# Designing a Nanobody Surface for the Sulfur Relay Protein DsrH

The target was DsrH, a small sulfur relay protein from Gammaproteobacteria, one of a family that passes sulfur between proteins in bacterial cells. The chain shown may be only one domain of it.

Target sequence: MTLHTLNRAPSNAALLADCLRACSSGDTLLLIEDGAYCALAGQPIAWPIGVTVCALAADVAARGLDNRLASSIEQVDDAGFVQLCCEHARVISWY

The site lay near the end of this chain. Its helical part ran through Asp78, Ala79, Phe81, Val82, Gln83, Cys85, Cys86 and Glu87. Val91 and Ser93 came from strands, and Asp77 and Tyr95 from loops. Most of this surface was greasy or small, with acidic residues at Asp77, Asp78 and Glu87.

The binder was a nanobody, a single antibody domain that reaches its target mainly through three loops, CDR1, CDR2 and CDR3. Its residues are counted straight along the chain, not by an antibody numbering scheme.

Starting binder: EVQLVESGGGLVRAGGSLRLSCAASLRTSSLELYGWGWFRQDPGKEREFVAAILESGSSTSYPDSVKGRFTISKDNARNAVYLQMNNLKPEDTAVYYCAVIYYNLRTGDLSSYWGQGTQVTVSS

A model of the two together, with the target as the first chain:
Amino acid sequence: MTLHTLNRAPSNAALLADCLRACSSGDTLLLIEDGAYCALAGQPIAWPIGVTVCALAADVAARGLDNRLASSIEQVDDAGFVQLCCEHARVISWY
Amino acid sequence: EVQLVESGGGLVRAGGSLRLSCAASLRTSSLELYGWGWFRQDPGKEREFVAAILESGSSTSYPDSVKGRFTISKDNARNAVYLQMNNLKPEDTAVYYCAVIYYNLRTGDLSSYWGQGTQVTVSS
């Protein structure tokens, strides 16, 4: 299982597309920094089947996105990010 | 290279306390500390998350099974993490592992490194 982090807004469509293509069933995608904008409700993003998609709570809060996220996307605190890093065999950063 | 050494395990009666320690040795400046975790494992089972602490902001996380009894803390001067375990129960018996997460300034990747484990046995 691989943990992917993505730190760019959905306006960087090429990076997002590359990231989503690299995800496999059982992977986790954590949206950090400006990547939190991908988590907004109404974004036309087809998340890969079998991939858990989360957003970093600190980055959501810093951008004022609380209560605006797609219902399918859970928030993870900073310590939960540490837990994810430890629980996955590899971490790939998309930036 | 990163190496971790856990210590502080042992045999204790139910209701007792133990303090686990884990120290990391680091030989390069290209790695930046991101956070620490403690995990535990019974034979034949997957590792179970026990505690995490983030370097920035010192936020902590615990599962309900240990919340209020276990406390993770860090000492940056010693490059070490600790787990204070109070009111121990027989179900806390396991091998306890520490992990450290570093950010690699050269590659932009996060990497986790694991210790060898220390046995904690709680007798009734």

Structures and binding outcomes alike were computed here, and nothing was measured. For the starting binder, the model gave no placement on the target that could be trusted. Each candidate below was compared with the parent sequence, meaning the best design up to that point.

## First Swaps in the Three Loops

The first candidate carried Gly108→Arg in CDR3, exchanging a residue with no side chain for a long, positively charged one. Predicted binding was unchanged, and the parent sequence stayed as it was. Neither version had a dependable pose, so no contact could be compared.

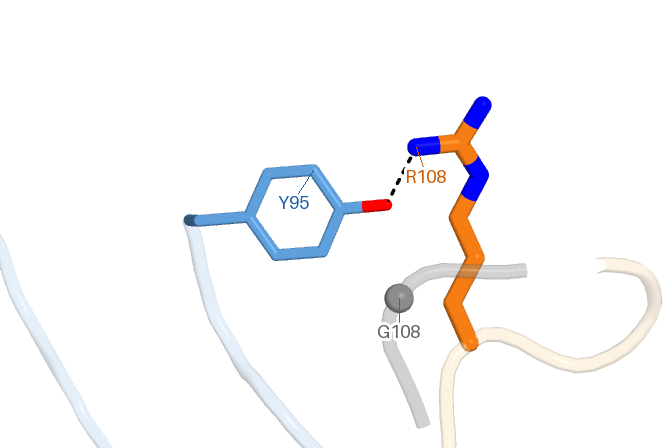
Gly108→Arg in close-up, with the old side chain in gray, the new one in orange and the target's Tyr95 in blue. The close-ups each come from a single predicted structure, whose polar contacts are dashed; the text counts only contacts that most of the models share.

The next candidate moved to CDR1 with Gly35→Glu, which introduced a negatively charged side chain. It was predicted to bind more weakly, and the swap was dropped. Again there was no reliable pose before or after. A new negative charge could be unwelcome near an acidic target surface, but that is only an inference from charge.

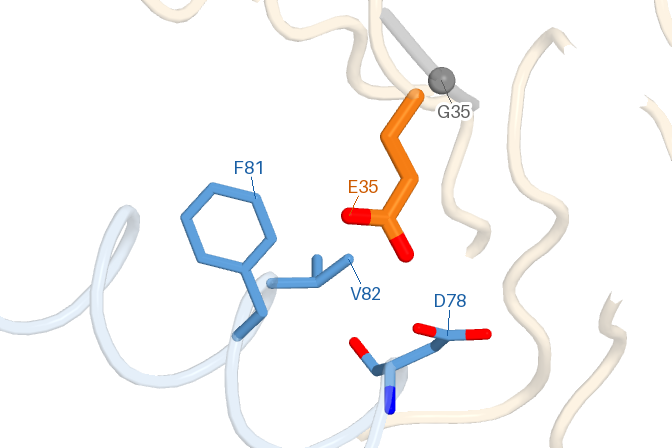
Gly35→Glu, with the old binder laid onto the new pose, near the target's Asp78, Phe81 and Val82.

In CDR2, Leu54→Ala trimmed a bulky greasy side chain down to a single methyl group. Predicted affinity was far higher, and this candidate became the parent sequence. The model now placed the binder with confidence, and Ala54 sat against the target's Asp78. The likely reason is size: a small residue can lie close to the helix where a larger one may crowd it.

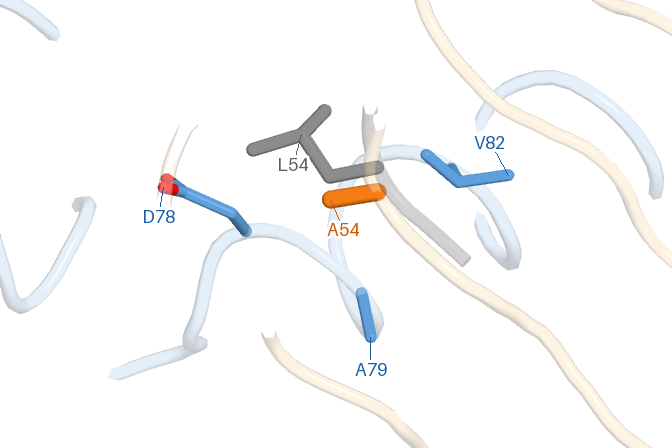
Leu54→Ala beside the target's Asp78, Ala79 and Val82.

## CDR1 Against the Helix

With a pose in hand, CDR1 could be read properly. In the parent sequence, the binder's Gly35 made slight contact with the target's Val82. Gly35→Leu put a large greasy side chain there. The predicted effect was strongly negative, so glycine stayed. The confident pose disappeared along with the contact to Val82. Leucine is greasy, as Val82 is, so the more plausible problem is its bulk.

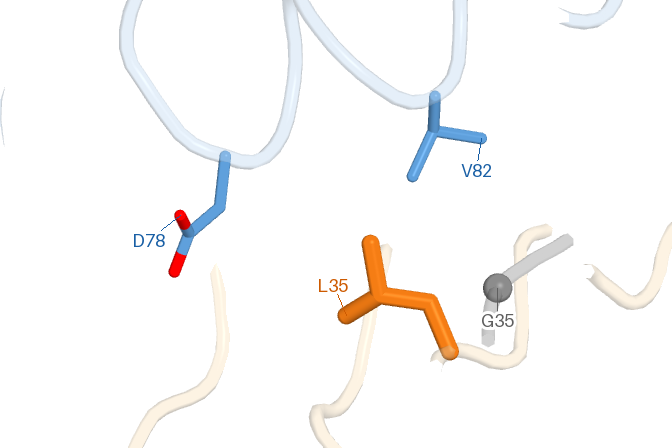
Gly35→Leu near the target's Asp78 and Val82.

Gly35→Glu was then tried again, this time in the new parent sequence. Predicted binding was greatly reduced, and the swap was not kept. Once more the trusted placement was lost. Glutamate adds both size and charge at a spot where glycine had offered neither, and either could be to blame.

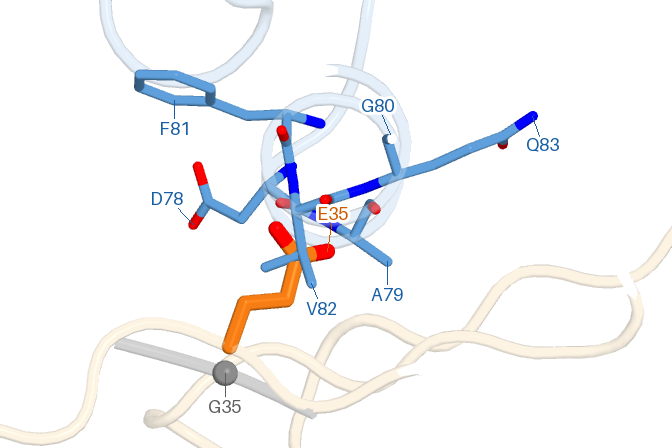
Gly35→Glu, with the variant laid onto the earlier design's pose, near the target's Asp78, Phe81 and Val82.

A triple candidate followed, Tyr34→Val/Gly35→Leu/Thr107→Val. It was predicted to bind far more weakly, and the parent sequence stood. Before the swaps, the binder's Tyr34 rested on Phe81 and Val82 of the target, and Thr107 in CDR3 lightly met Tyr95. Afterward no contact could be assigned with confidence. Gly35→Leu had already done similar harm alone, so this candidate says little about the other two swaps.

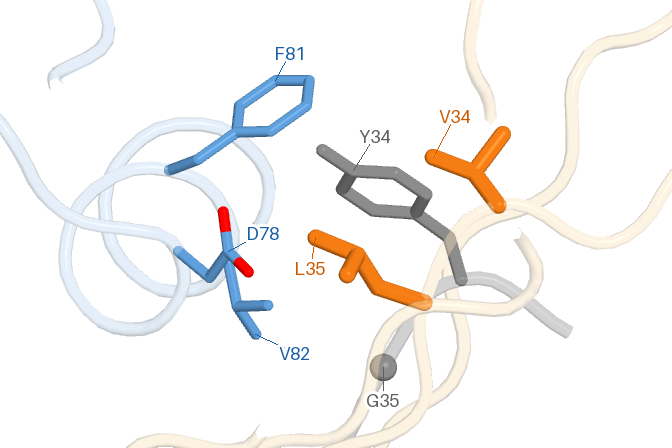
Gly35→Leu and Tyr34→Val near the target's Asp78, Phe81 and Val82.

## CDR3 at the Strand Edge and CDR2 on the Helix

Gly108→Arg came back, now in a binder with a reliable pose. This time predicted binding was improved, and arginine joined the parent sequence. Gly108 had made a hydrogen bond to Ser93 through its backbone. Arg108 lay against the target's Tyr95 instead. A long side chain can cover part of an aromatic ring, which glycine cannot do, and this may explain the gain.

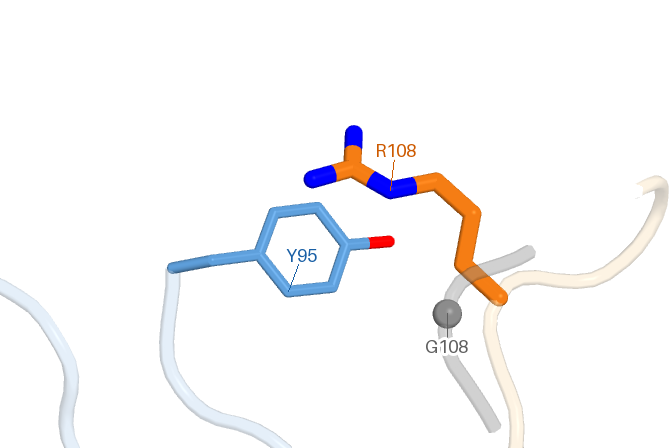
Gly108→Arg beside the target's Tyr95.

Back in CDR2, Ala54→Val added modest bulk at the position facing Asp78. The candidate was predicted to bind more weakly, and alanine was retained. Val54 still touched Asp78 and also reached Ala79, but the neighboring Ala52 lost its own contact with Ala79. The larger side chain may have nudged the loop out of its better fit.

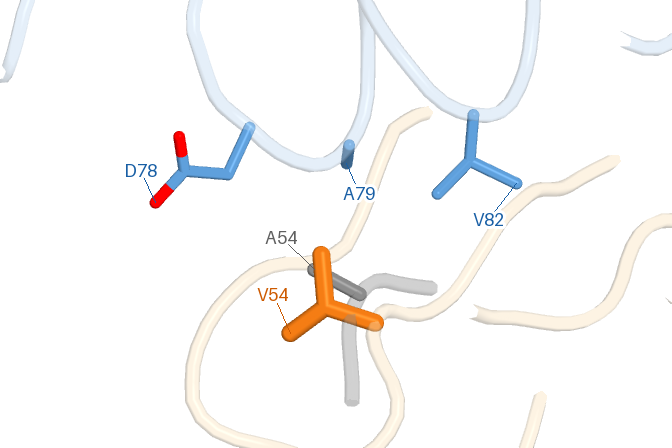
Ala54→Val near the target's Asp78, Ala79 and Val82.

## CDR1 and CDR2 Around the Helix

Gly35→Ala was the gentlest test of CDR1, adding just one methyl group. Even so, predicted affinity was far lower, and glycine remained in the parent sequence. The slight contact with Val82 went, and so did the confident pose. Because alanine is small and uncharged, the shared difficulty across these swaps appears to be having any side chain there at all.

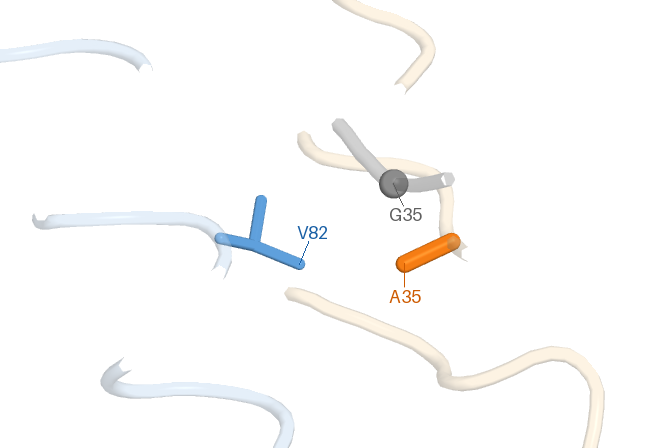
Gly35→Ala near the target's Val82.

Ile53→Gly removed a greasy side chain from CDR2. The predicted effect was large and negative, and isoleucine was kept. Curiously, residue 53 made the same faint contact with Val82 before and after. The recorded loss was elsewhere: the binder's Leu110, in CDR3, no longer packed on Val91. Contacts alone do not fully explain so large a drop, though the loss of greasy bulk may have contributed.

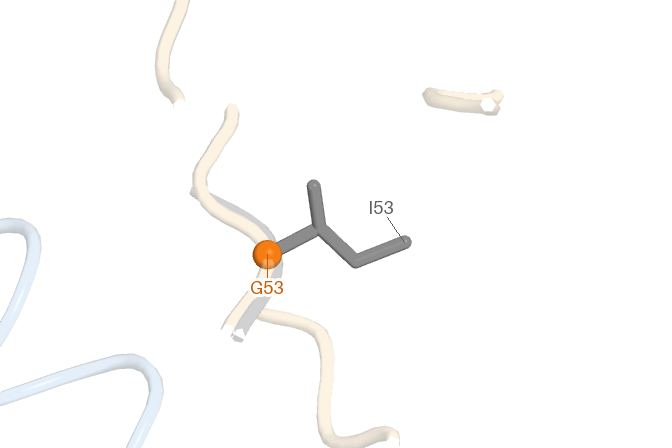
Ile53→Gly, with no target residue close enough to be drawn.

The next candidate combined Tyr34→Asp/Gly35→Tyr/Thr60→Tyr. Predicted binding was much reduced, and none of the three was carried forward. Tyr34 had packed on Phe81, Gly35 had met Val82, and Thr60 in CDR2 had lightly contacted Asp77 and Ala79. All of these disappeared from any trustworthy pose. Filling position 35 is a plausible culprit, given the single swaps there, but the separate effects of Asp34 and Tyr60 remain unknown.

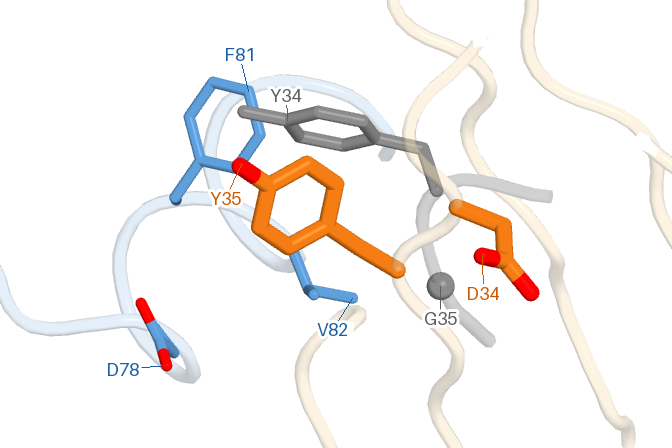
Gly35→Tyr and Tyr34→Asp near the target's Asp78, Phe81 and Val82.

Thr60→Leu, tested alone, exchanged a small polar side chain for a larger greasy one. Predicted affinity was essentially the same, and the parent sequence kept threonine. Leu60 made the same light contacts with Asp77 and Ala79, while the neighboring Ser59 gained packing on Asp78. This edge of the site seemed tolerant of the change.

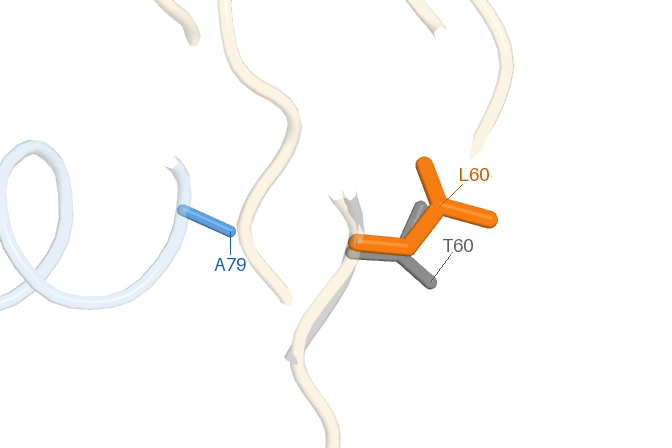
Thr60→Leu beside the target's Ala79.

## Combined Swaps Across CDR1 and CDR3

Tyr34→Arg/Arg108→Lys/Ser112→Thr came next. Taken together, they left predicted binding about where it was, and the parent sequence did not change. Tyr34 had packed on Phe81, whereas Arg34 only brushed Val82. Arg108 had lain on Tyr95, whereas Lys108 made a light contact with Ser93. In CDR3, Ser112 had only grazed Cys85, but the side chain of Thr112 formed a hydrogen bond to the backbone of Cys85 and packed on Cys86. Gains at one position may have offset losses at the others, though the swaps were never separated.

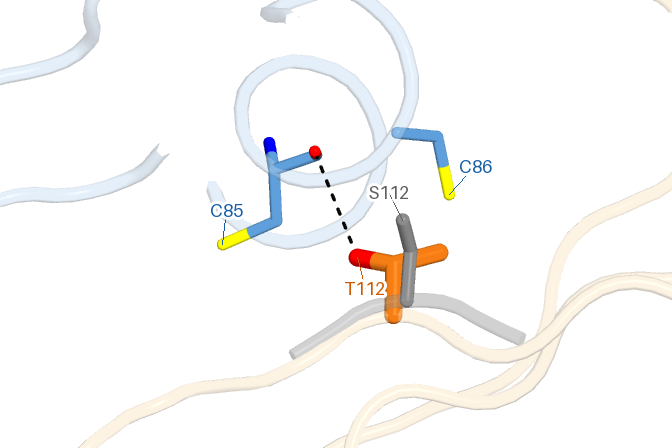
Ser112→Thr beside the target's Cys85 and Cys86.

Another triple was Tyr34→Phe/Gly35→Glu/Leu110→Met. It was predicted to bind far more weakly and was set aside. The parent's Tyr34 had rested on Phe81, and Leu110 on Phe81 and Val91; no dependable contact remained afterward. Gly35→Glu had been harmful alone in an earlier parent, so the result does not show whether Phe34 or Met110 was also a problem.

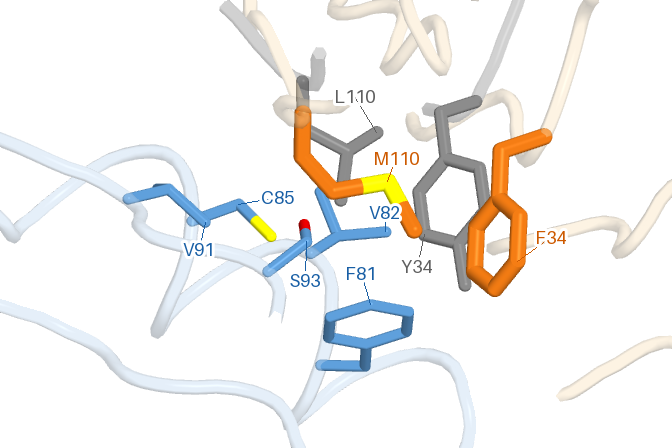
Leu110→Met and Tyr34→Phe near the target's Phe81, Val82 and Val91.

Ile101→Val shortened a greasy side chain in CDR3 by one carbon. The predicted effect was positive, and valine entered the parent sequence. Ile101 had packed on both Cys85 and Cys86, while Val101 packed only on Cys85. Fewer contacts do not explain a gain; a slightly smaller side chain may simply have settled better.

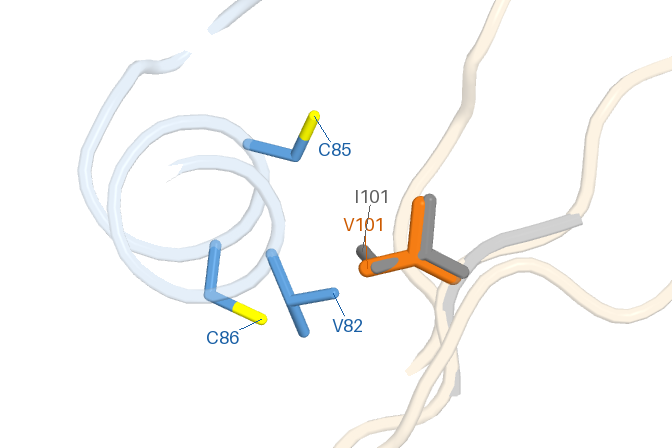
Ile101→Val beside the target's Val82, Cys85 and Cys86.

## Greasy Side Chains in All Three Loops

The following candidate joined Tyr34→Leu/Thr60→Ile/Leu110→Ile. It was predicted to bind more tightly, and all three swaps passed into the parent sequence. Leu34 touched Val82 lightly where Tyr34 had packed on Phe81. Ile60 kept a faint contact with Ala79 but not with Asp77. Ile110 still packed on Cys85 and Val91 but left Phe81. Ser59 gained packing on Asp78, while Ala52 lost Val82 and Ser61 lost Ala79. The contacts do not account for the improvement, and no single swap can claim it.

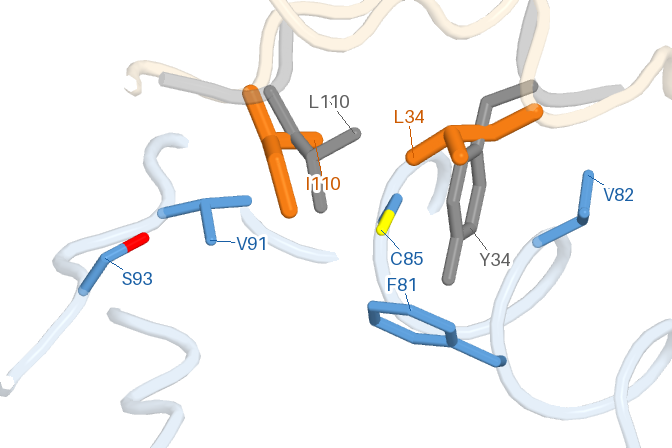
Leu110→Ile and Tyr34→Leu near the target's Phe81, Cys85 and Val91.

Ala54→Leu/Arg108→Thr/Ile110→Trp then placed larger side chains at positions 54 and 110 and a shorter one at 108. Predicted affinity was far lower, and the parent sequence held. Yet the contacts grew. Leu54 stayed on Asp78. Thr108 made a backbone hydrogen bond to Ser93, and it both packed on Tyr95 and hydrogen-bonded with it. Trp110 spread over Thr5, Phe81, Cys85 and Val91. Leu34 packed on Phe81 and Val82, and Ala52 on Val82. Added bulk may have cost more than it gained, but the swaps were not tested apart.

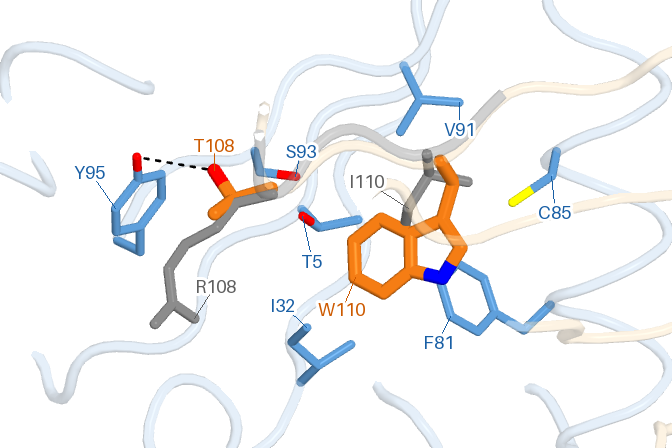
Ile110→Trp and Arg108→Thr near the target's Thr5, Phe81, Val91 and Tyr95.

Leu34→Pro/Ala54→Leu/Ile60→Leu was also predicted to bind much more weakly, and it left the parent sequence untouched. The light contacts of Leu34 with Val82 and Ile60 with Ala79, and the packing of Ala54 on Asp78, were all lost with the confident pose. Proline's rigidity and leucine's bulk at 54 are both possible causes, and the candidate cannot choose between them.

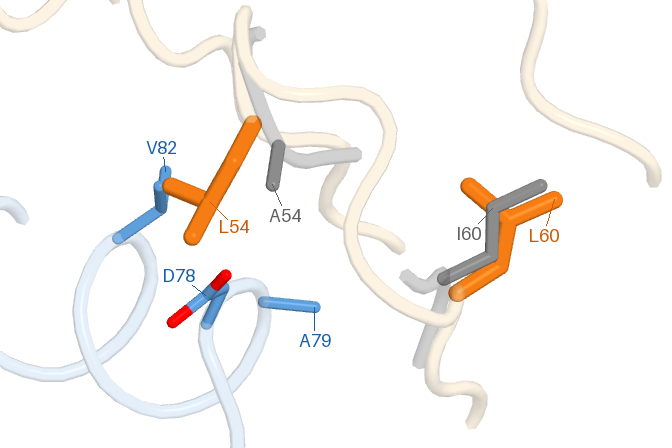
Ala54→Leu and Ile60→Leu, with the variant laid onto the earlier design's pose, near the target's Asp78, Ala79 and Val82.

## The Final Interface

The best design overall was therefore the parent sequence carrying Leu34, Ala54, Ile60, Val101, Arg108 and Ile110. It was predicted to bind far more tightly than the starting binder, with a confident pose.

Final binder: EVQLVESGGGLVRAGGSLRLSCAASLRTSSLELLGWGWFRQDPGKEREFVAAIAESGSSISYPDSVKGRFTISKDNARNAVYLQMNNLKPEDTAVYYCAVVYYNLRTRDISSYWGQGTQVTVSS

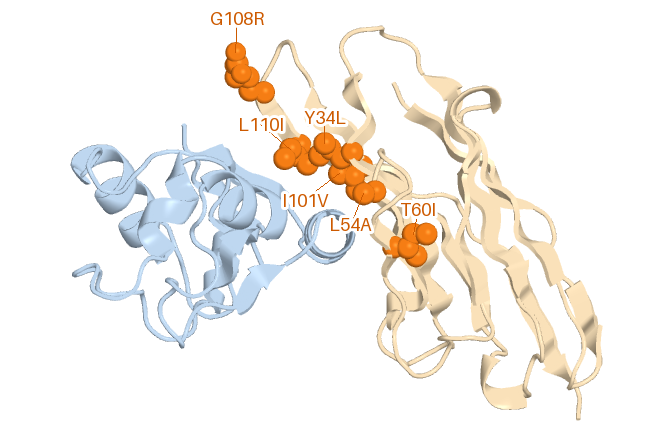
The whole final complex, with the target in pale blue, the binder in pale orange and the side chains that differ from the start as orange spheres.

## What This Target Wants from a Binder

The predictions favor a close, mostly greasy fit over the helix, with small residues where the two chains come nearest. Position 35 should stay glycine: alanine, leucine and glutamate each did great harm alone once a pose existed. Position 54 favors alanine; valine was worse alone, and leucine was worse as the starting residue. Beside it, Ala52 packed on Ala79, and Ser59 packed on Asp78 and used its side chain to hydrogen-bond to the backbone of Ala79. Ile53 is best kept, since glycine there was costly.

In CDR3, valine at 101 suited Cys85, and arginine at 108 suited Tyr95 better than glycine did. Isoleucine at 110 packed on Cys85 and Val91, but its benefit, like that of Leu34 and Ile60, was seen only in combination. The framework residues Phe39, Phe49 and Trp114 added greasy contacts with Cys86, Glu87 and Gln83, though none of them was varied.

What to avoid, on these predictions, is any side chain at 35 and extra bulk at 54. Tryptophan at 110 and proline at 34 deserve caution, although neither was tested alone. A final lesson is that more contacts did not always mean higher predicted affinity: fit mattered too.